# Reading a nanobody interface, step by step

The starting design is a 114-residue nanobody modelled against a bacterial GP-PDE domain-containing protein. All structures here are computed, and so is every judgment that binding rises, falls or holds steady.

Target sequence: MHVHVEIKGQSSQLSHQTADLIRKHGMVGEATITSFQIARLQETRANAPELTTGWLVADVTDAVIAQARSLGLSQICPRANRITSELVRRLRAAGFVVRAWGVASEDLMRQVVQSGADGMTVNFPDKLIAYLATSTASRG

Starting nanobody: QVQLVESGGGLVQAGGSLRLSCAASGSISDYELVGWYRQAPGKQRELVAAIDRFDDIDYADSVKGRFTLSRDNAKNTVYLQMNSLKPEDTAVYYCNVNGFSSYWGQGTQVTVSS

Backbone model:
């Protein structure tokens, strides 16, 4: 089971405290720290380079990709309504895991799955599970 | 945890308008999505409109141009202005916040008569 922990606060202490909790619970290989705020990810990379990190962004630009690569981030997390198969392929070719946020509808859920993204956050997990089971059975 | 209380539902004739409100007990500005879903009898719950933390809004195709989502972060309140209502809009409307955790209101009934 993989856990995503979002840091929302302005304090660098949150990054340290979160990393310490992940370490104490033996979750280093099973947790990813995410944030909309690049500073929290910079702090995490400096304090706990063994943890995977993900940057939640509204739009994925060349500058975002370059900065994420420079910081050694593991994931770029685009808004679901901005995701395309081309964007996912580009981000994966750049070495990132791709997870969508802001999946408001079942139609967006299907678009995210079809794009090849590695994951998403939804408020209707039963519909996602059913859709993935149907798609897996069709291929199998 | 946040609690969500919907209001503004009711009975209205086709072509009419209603304004739904969703009051939150805490901050809604930190969630990835805040918005409205609806469930008609015998149907699955579906998106009506949701706004993200960057003010980008997703509307269901069936409501585009008729419904307007807005929010007031200072009041921790989300609004749905519903114009040109159709009998097909009859449903229970639920407020939702989504992100690390997801919370739902109890719902408010909207009934649109022919």
């Amino acid at each position: 089971m993989h856990v995503h922990v979002e840091i929302k606060g302005q304090s660098s202490q949150l990054s340290h405290q979160t990393a310490d909790l992940i370490r104490k619970h033996g979750m280093v290989g099973e947790a990813t720290i995410t944030s909309f705020q690049i500073a929290r990810l910079q702090e995490t990379r400096a304090n706990a380079p063994e943890l995977t990190t993900g940057w939640l962004v509204a739009d994925v630009t060349d500058a975002v990709i370059a900065q994420a690569r420079s910081l050694g981030l593991s994931q770029i997390c685009p808004r679901a309504n901005r995701i395309t198969s081309e964007l996912v392929r580009r981000l994966r070719a750049a070495g990132f895991v791709v997870r969508a946020w802001g999946v408001a509808s079942e139609d967006l859920m299907r678009q995210v799955v079809q794009s090849g993204a590695d994951g998403m956050t939804v408020n209707f997990p039963d519909k996602l599970i059913a859709y993935l089971a149907t798609s897996t059975a069709s291929r199998g | 945890q946040v609690q969500l209380v919907e209001s503004g539902g009711g009975l209205v004739q086709a072509g009419g308008s209603l304004r739904l409100s969703c009051a939150a007990s805490g901050s809604i500005s930190d969630y990835e999505l805040v918005g409205w879903y609806r469930q008609a009898p015998g149907k699955q719950r579906e998106l009506v409109a949701a706004i993200d933390r960057f003010d980008d809004i997703d509307y269901a195709d069936s409501v585009k141009g008729r419904f307007t989502l807005s929010r007031d972060n200072a009041k921790n309140t989300v609004y749905l202005q519903m114009n040109s209502l159709k009998p097909e809009d009859t449903a229970v409307y639920y407020c939702n916040v989504n992100g690390f955790s997801s919370y739902w209101g109890q719902g408010t009934q909207v009934t649109v008569s022919s």

Residues are numbered sequentially along each chain, without an antibody numbering scheme. The binder's CDR2 loop lies against the target's Phe36, Trp101, Arg79 and Arg82. CDR1 reaches target Lys8 and the stretch from Trp101 to Ala104, while CDR3 meets Asn123. Framework residues add contacts with target Ala104, Ser105, Asn123 and Lys127.

Each step alters the binder and is compared with the current lead, the best design so far.

## Step 1

Are glutamate in place of Asp52 and aspartate in place of Gly99, together, predicted to strengthen or weaken binding?

They are predicted to weaken it greatly. Asp52 forms a salt bridge with target Arg79 and rests against Trp101, while Gly99 only grazes target Thr121. The variant cannot be placed reliably, so its new contacts are unknown, and neither replacement can be blamed alone.

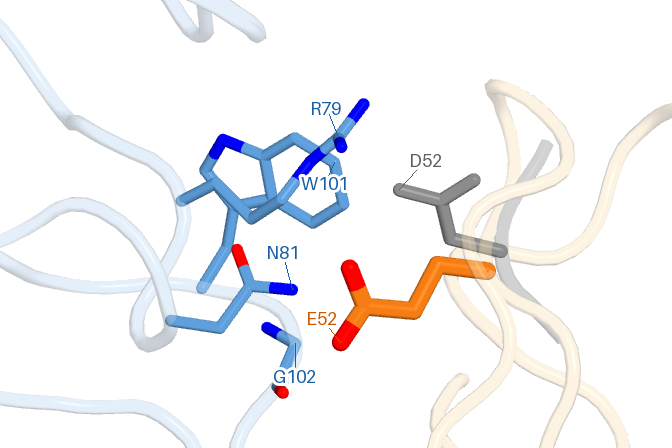
Glutamate in place of Asp52 near target Arg79 and Trp101, with the old side chain gray, the new one orange and target residues blue. In every panel, a dashed line is a polar contact in that particular model; some don't hold up in repeat predictions, and the text doesn't count them.

## Step 2

With isoleucine in place of Leu33, does the design retain less predicted affinity than the current lead?

Yes, far less. Leu33 lies against target Gly102 and Ala104, and the variant has no dependable binding pose. Isoleucine is equally hydrophobic but branches nearer the backbone, which may fit this close surface poorly.

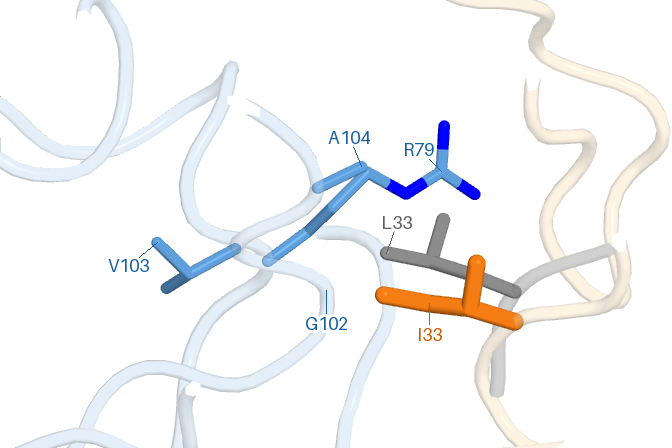
Isoleucine in place of Leu33, beside target Gly102 and Ala104.

## Step 3

Does glutamine in place of Asp52 leave predicted binding unchanged?

No, it goes down, and the pose becomes uncertain. Glutamine is longer and neutral, so it cannot reproduce the salt bridge with target Arg79.

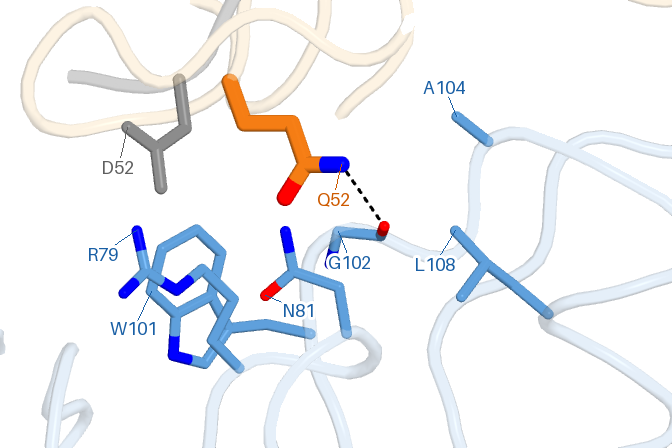
Glutamine in place of Asp52, near target Arg79 and Trp101.

## Step 4

Is proline in place of Asp56 predicted to be better, worse or the same for binding?

Much worse. Asp56 pairs with target Arg79 and Arg82 and hydrogen-bonds to Asn81. Proline offers none of this chemistry and may also distort the loop. No reliable pose emerges.

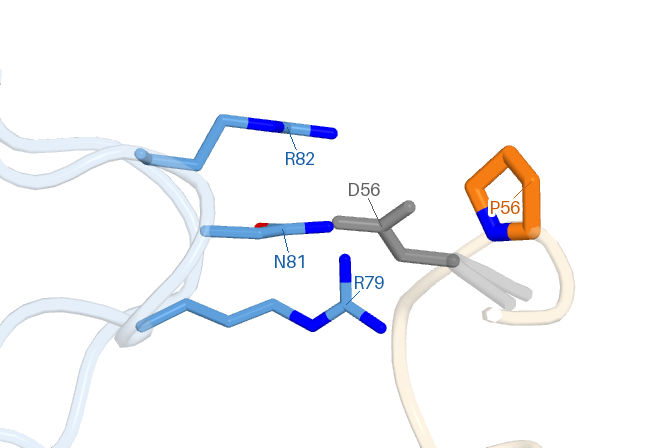
Proline in place of Asp56, with target Arg79, Asn81 and Arg82.

## Step 5

Is leucine in place of Asp52 expected to enhance or reduce affinity?

It is expected to reduce it sharply, with no convincing placement on the target. Leucine branches much as aspartate does, but probably leaves target Arg79 facing a hydrocarbon where it had a counter-charge.

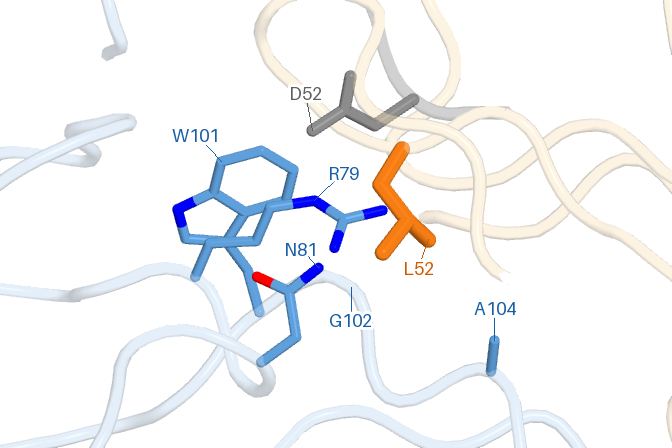
Leucine in place of Asp52, laid onto the earlier design's pose near target Arg79 and Trp101.

## Step 6

Is predicted binding preserved with glutamine in place of Asp56?

No, it is greatly reduced, and the pose is again unresolved. Glutamine can form hydrogen bonds but not salt bridges with target Arg79 and Arg82. Taken with proline, this suggests that the site needs aspartate's charge, its compact shape or both.

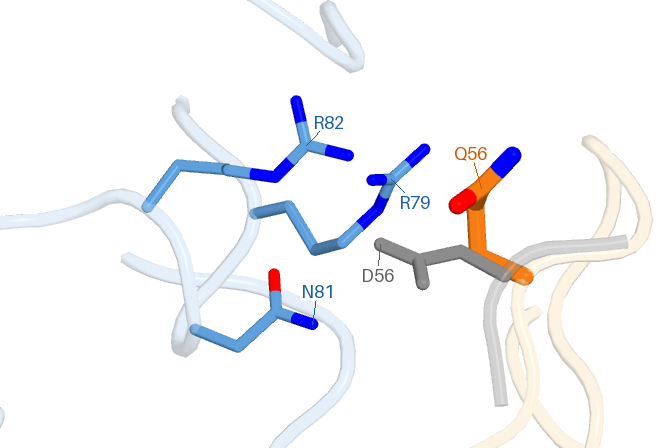
Glutamine in place of Asp56, with target Arg79, Asn81 and Arg82.

## Step 7

Is arginine in place of Asp52 predicted to strengthen or weaken binding?

It is predicted to weaken it severely. No trustworthy pose is found, plausibly because a long, positive side chain would both crowd and repel target Arg79.

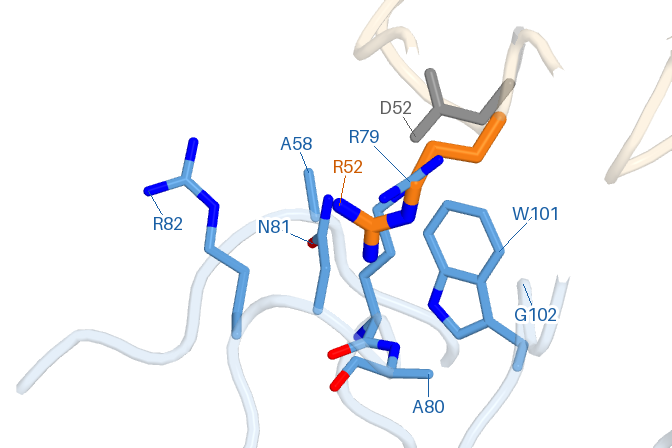
Arginine in place of Asp52, laid onto the earlier design's pose near target Arg79, Arg82 and Trp101.

## Step 8

With phenylalanine in place of Asp52, is less affinity expected than for the current lead?

Yes, much less, and the variant has no settled pose. A ring might seem a good neighbour for target Trp101, but it sacrifices the salt bridge with Arg79. Every residue tried here is larger than aspartate, so space may matter alongside charge.

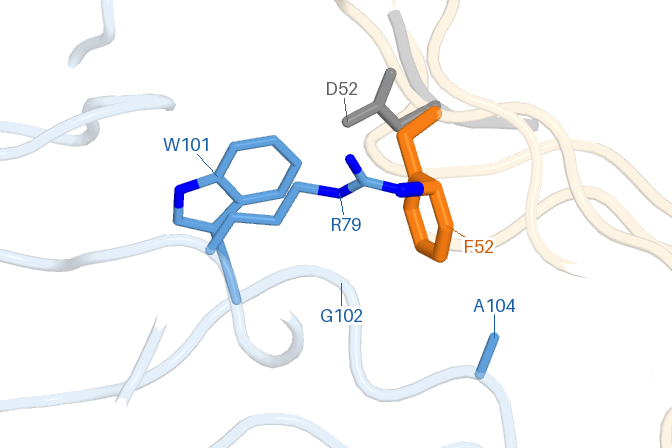
Phenylalanine in place of Asp52, near target Arg79 and Trp101.

## Step 9

Does serine in place of Glu32 leave modelled binding unchanged?

No, it falls, and the pose is in doubt. Glu32 sits near the like-charged target Glu6, but it also leans on Trp101. Losing that packing may cost more than relieving the repulsion gains. The starting design remains the current lead.

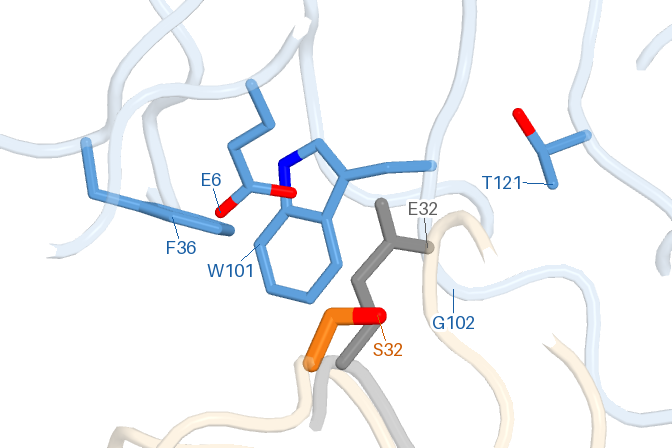
Serine in place of Glu32, near target Glu6 and Trp101.

## Step 10

Is glutamate in place of Asp58 predicted to bind better, worse or the same?

Better, and this variant becomes the current lead. Asp58 has a salt bridge with target Arg79 and a hydrogen bond to Asn81; the longer glutamate instead hydrogen-bonds to Ser105. Elsewhere, binder Asp30 gains packing against target Lys8, and binder Phe100 against His4. The benefit may come from this wider adjustment, since the local exchange does not obviously explain it.

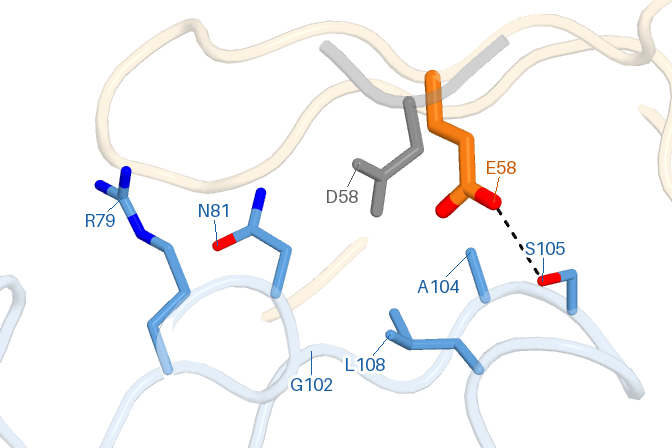
Glutamate in place of Asp58, with target Arg79, Asn81 and Ser105.

## Step 11

Is tyrosine in place of Arg53 expected to enhance or reduce affinity?

It is expected to enhance it, and the replacement is kept. In the lead entering this step, Arg53 rests on target Phe36 and Trp101 and no longer has its original salt bridge with Glu6. Tyrosine touches the same rings, and its flat, rigid face probably suits them better than a flexible, charged chain.

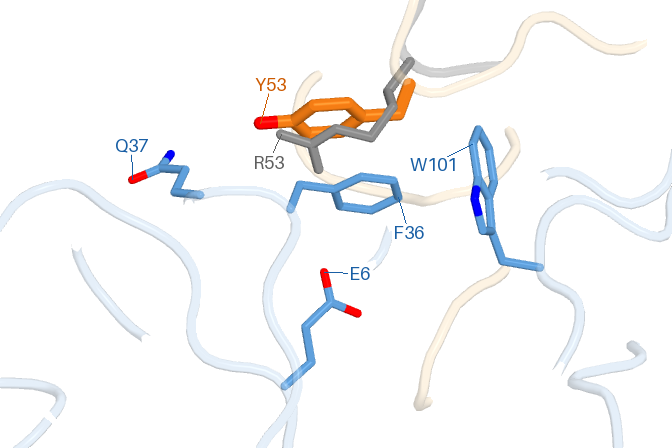
Tyrosine in place of Arg53, beside target Phe36 and Trp101.

## Step 12

Is predicted binding preserved with phenylalanine in place of Asn98 and glycine in place of Phe100?

It is preserved and improved, and both are carried forward. Asn98 touches only target Asn123, whereas phenylalanine spreads across Thr121, Val122 and Asn123. Position 100 gives up target Val3 and His4, with glycine just brushing Glu6, and binder Leu33 loses touch with target Val103. Broader packing at 98 or a more flexible loop could help, but the paired change cannot separate them.

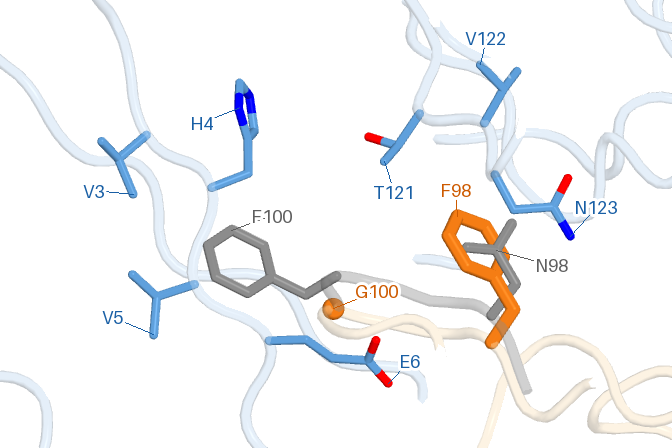
Phenylalanine in place of Asn98 and glycine in place of Phe100, with target Val3 to Glu6 and Thr121 to Asn123.

## Step 13

Is glutamine in place of Asp30 predicted to strengthen or weaken binding?

Neither; predicted binding stays about the same, so the current lead stands. Glutamine still lies against target Lys8, though the backbone hydrogen bond is lost. Neither that bond nor the negative charge appears essential.

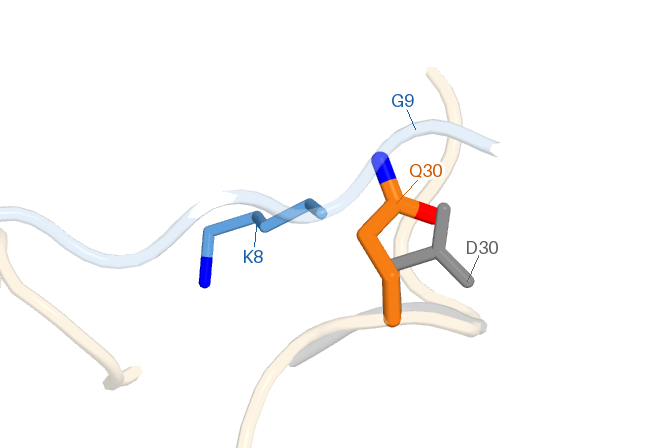
Glutamine in place of Asp30, near target Lys8 and Gly9.

## Step 14

With isoleucine in place of Phe54, does the design retain less computed affinity?

Yes, far less. Phe54 nestles among target Phe36, Val57, Ala58 and Trp101, while isoleucine reaches only Ala58 and Trp101. Binder Glu32, Tyr53 and Trp104 also lose contacts, and new ones from binder Glu32 and Ser102 do not compensate. The site seems to need a broad ring beyond mere hydrophobicity.

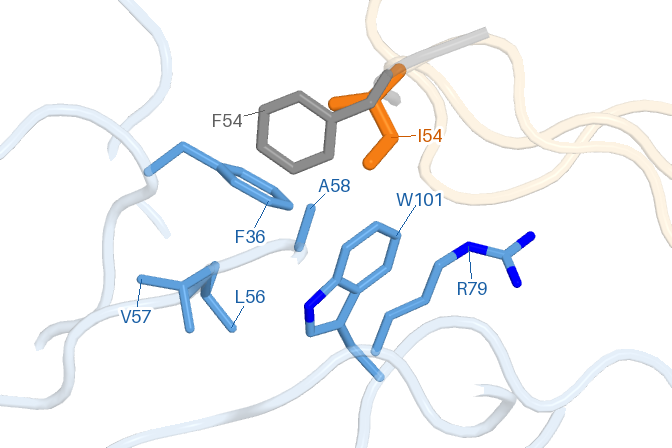
Isoleucine in place of Phe54, among target Phe36, Val57, Ala58 and Trp101.

## Step 15

Does aspartate in place of Tyr31 leave predicted binding unchanged?

No, it drops steeply, and no credible pose remains. Tyr31 lies against target Lys8. An acid might seem a natural partner for lysine, but it removes the ring's packing surface and may add repulsion near target Glu6.

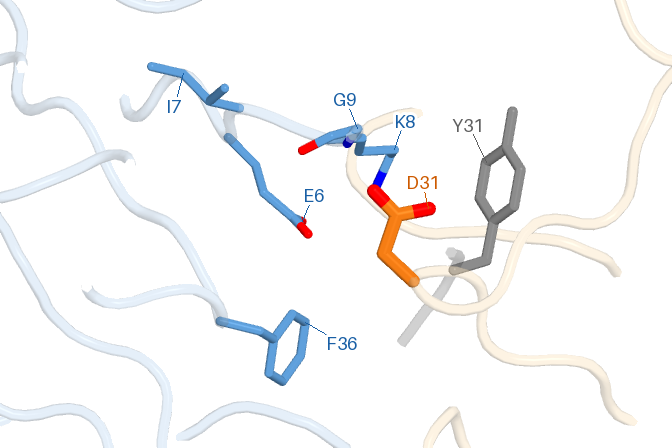
Aspartate in place of Tyr31, laid onto the earlier design's pose near target Glu6 and Lys8.

## Step 16

Is threonine in place of Tyr53 predicted to be better, worse or the same?

Worse. Threonine still touches target Phe36 and Trp101, but binder Glu32 loses Phe36 and binder Phe54 loses Val57, despite a new hydrogen bond from binder Ser102 to target Asn123. Tyrosine's advantage over both threonine and arginine points to the value of a ring here.

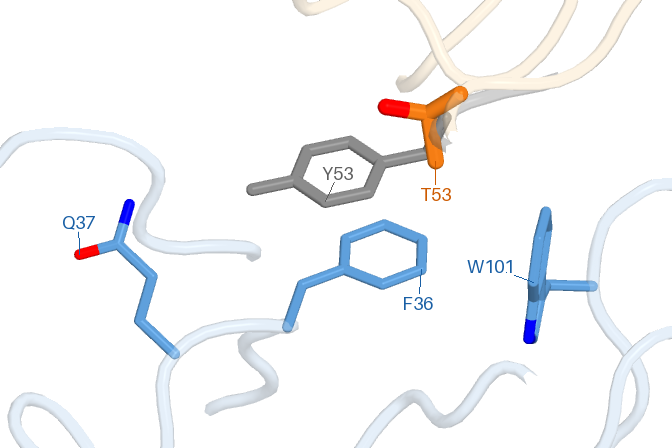
Threonine in place of Tyr53, beside target Phe36 and Trp101.

## Step 17

Is leucine in place of Phe98 expected to enhance or reduce affinity?

It is expected to do neither, so phenylalanine stays. Leucine likewise covers target Thr121, Val122 and Asn123, suggesting that aromaticity is optional here. Extra contacts from binder Leu33, Tyr37 and Gly100 bring no clear gain.

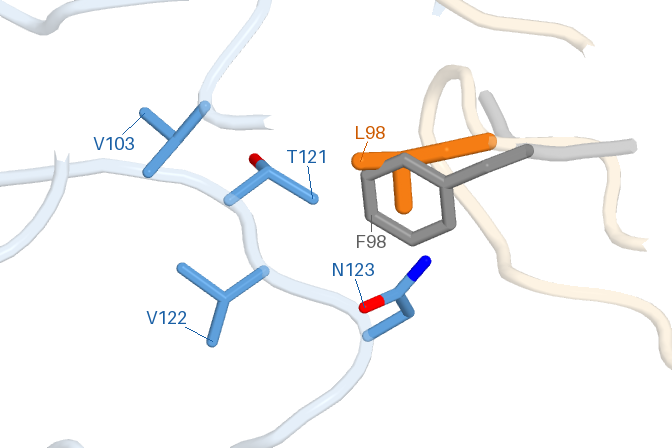
Leucine in place of Phe98, against target Thr121, Val122 and Asn123.

## The resulting design

The best design comes from step 12 and carries Tyr53, Glu58, Phe98 and Gly100. Its modelled interface is confident, and it is predicted to bind far better than the start. Glu58's hydrogen bond to target Ser105 does not persist in this model, so its contribution remains unexplained.

Final sequence: QVQLVESGGGLVQAGGSLRLSCAASGSISDYELVGWYRQAPGKQRELVAAIDYFDDIEYADSVKGRFTLSRDNAKNTVYLQMNSLKPEDTAVYYCNVFGGSSYWGQGTQVTVSS

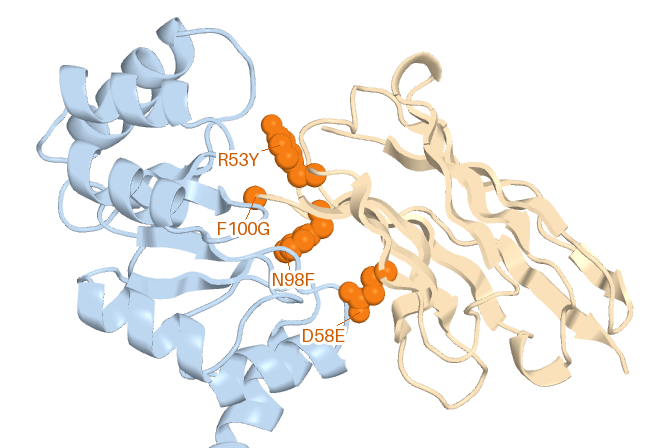
The final complex, with the target pale blue, the binder pale orange and side chains that differ from the start as orange spheres.

## What this target wants

The predictions favor short acidic side chains at binder positions 52 and 56, facing the target's basic patch of Arg79 and Arg82. Beside them, they favor aromatic rings at binder positions 53 and 54, against target Phe36 and Trp101.

In CDR1, they favor keeping Tyr31 against target Lys8, Glu32 against Trp101, and Leu33 over Gly102 and Ala104, while position 30 accepts aspartate or glutamine. Glutamate is preferred to aspartate at 58. With glycine at 100, either phenylalanine or leucine at 98 covers target Thr121 to Asn123. The framework contacts were not varied.

The changes to avoid, on these predictions, are neutral, positive or bulky replacements of Asp52 and Asp56, smaller side chains in place of the rings at 31, 53 and 54, serine at 32, and even the seemingly mild isoleucine at 33.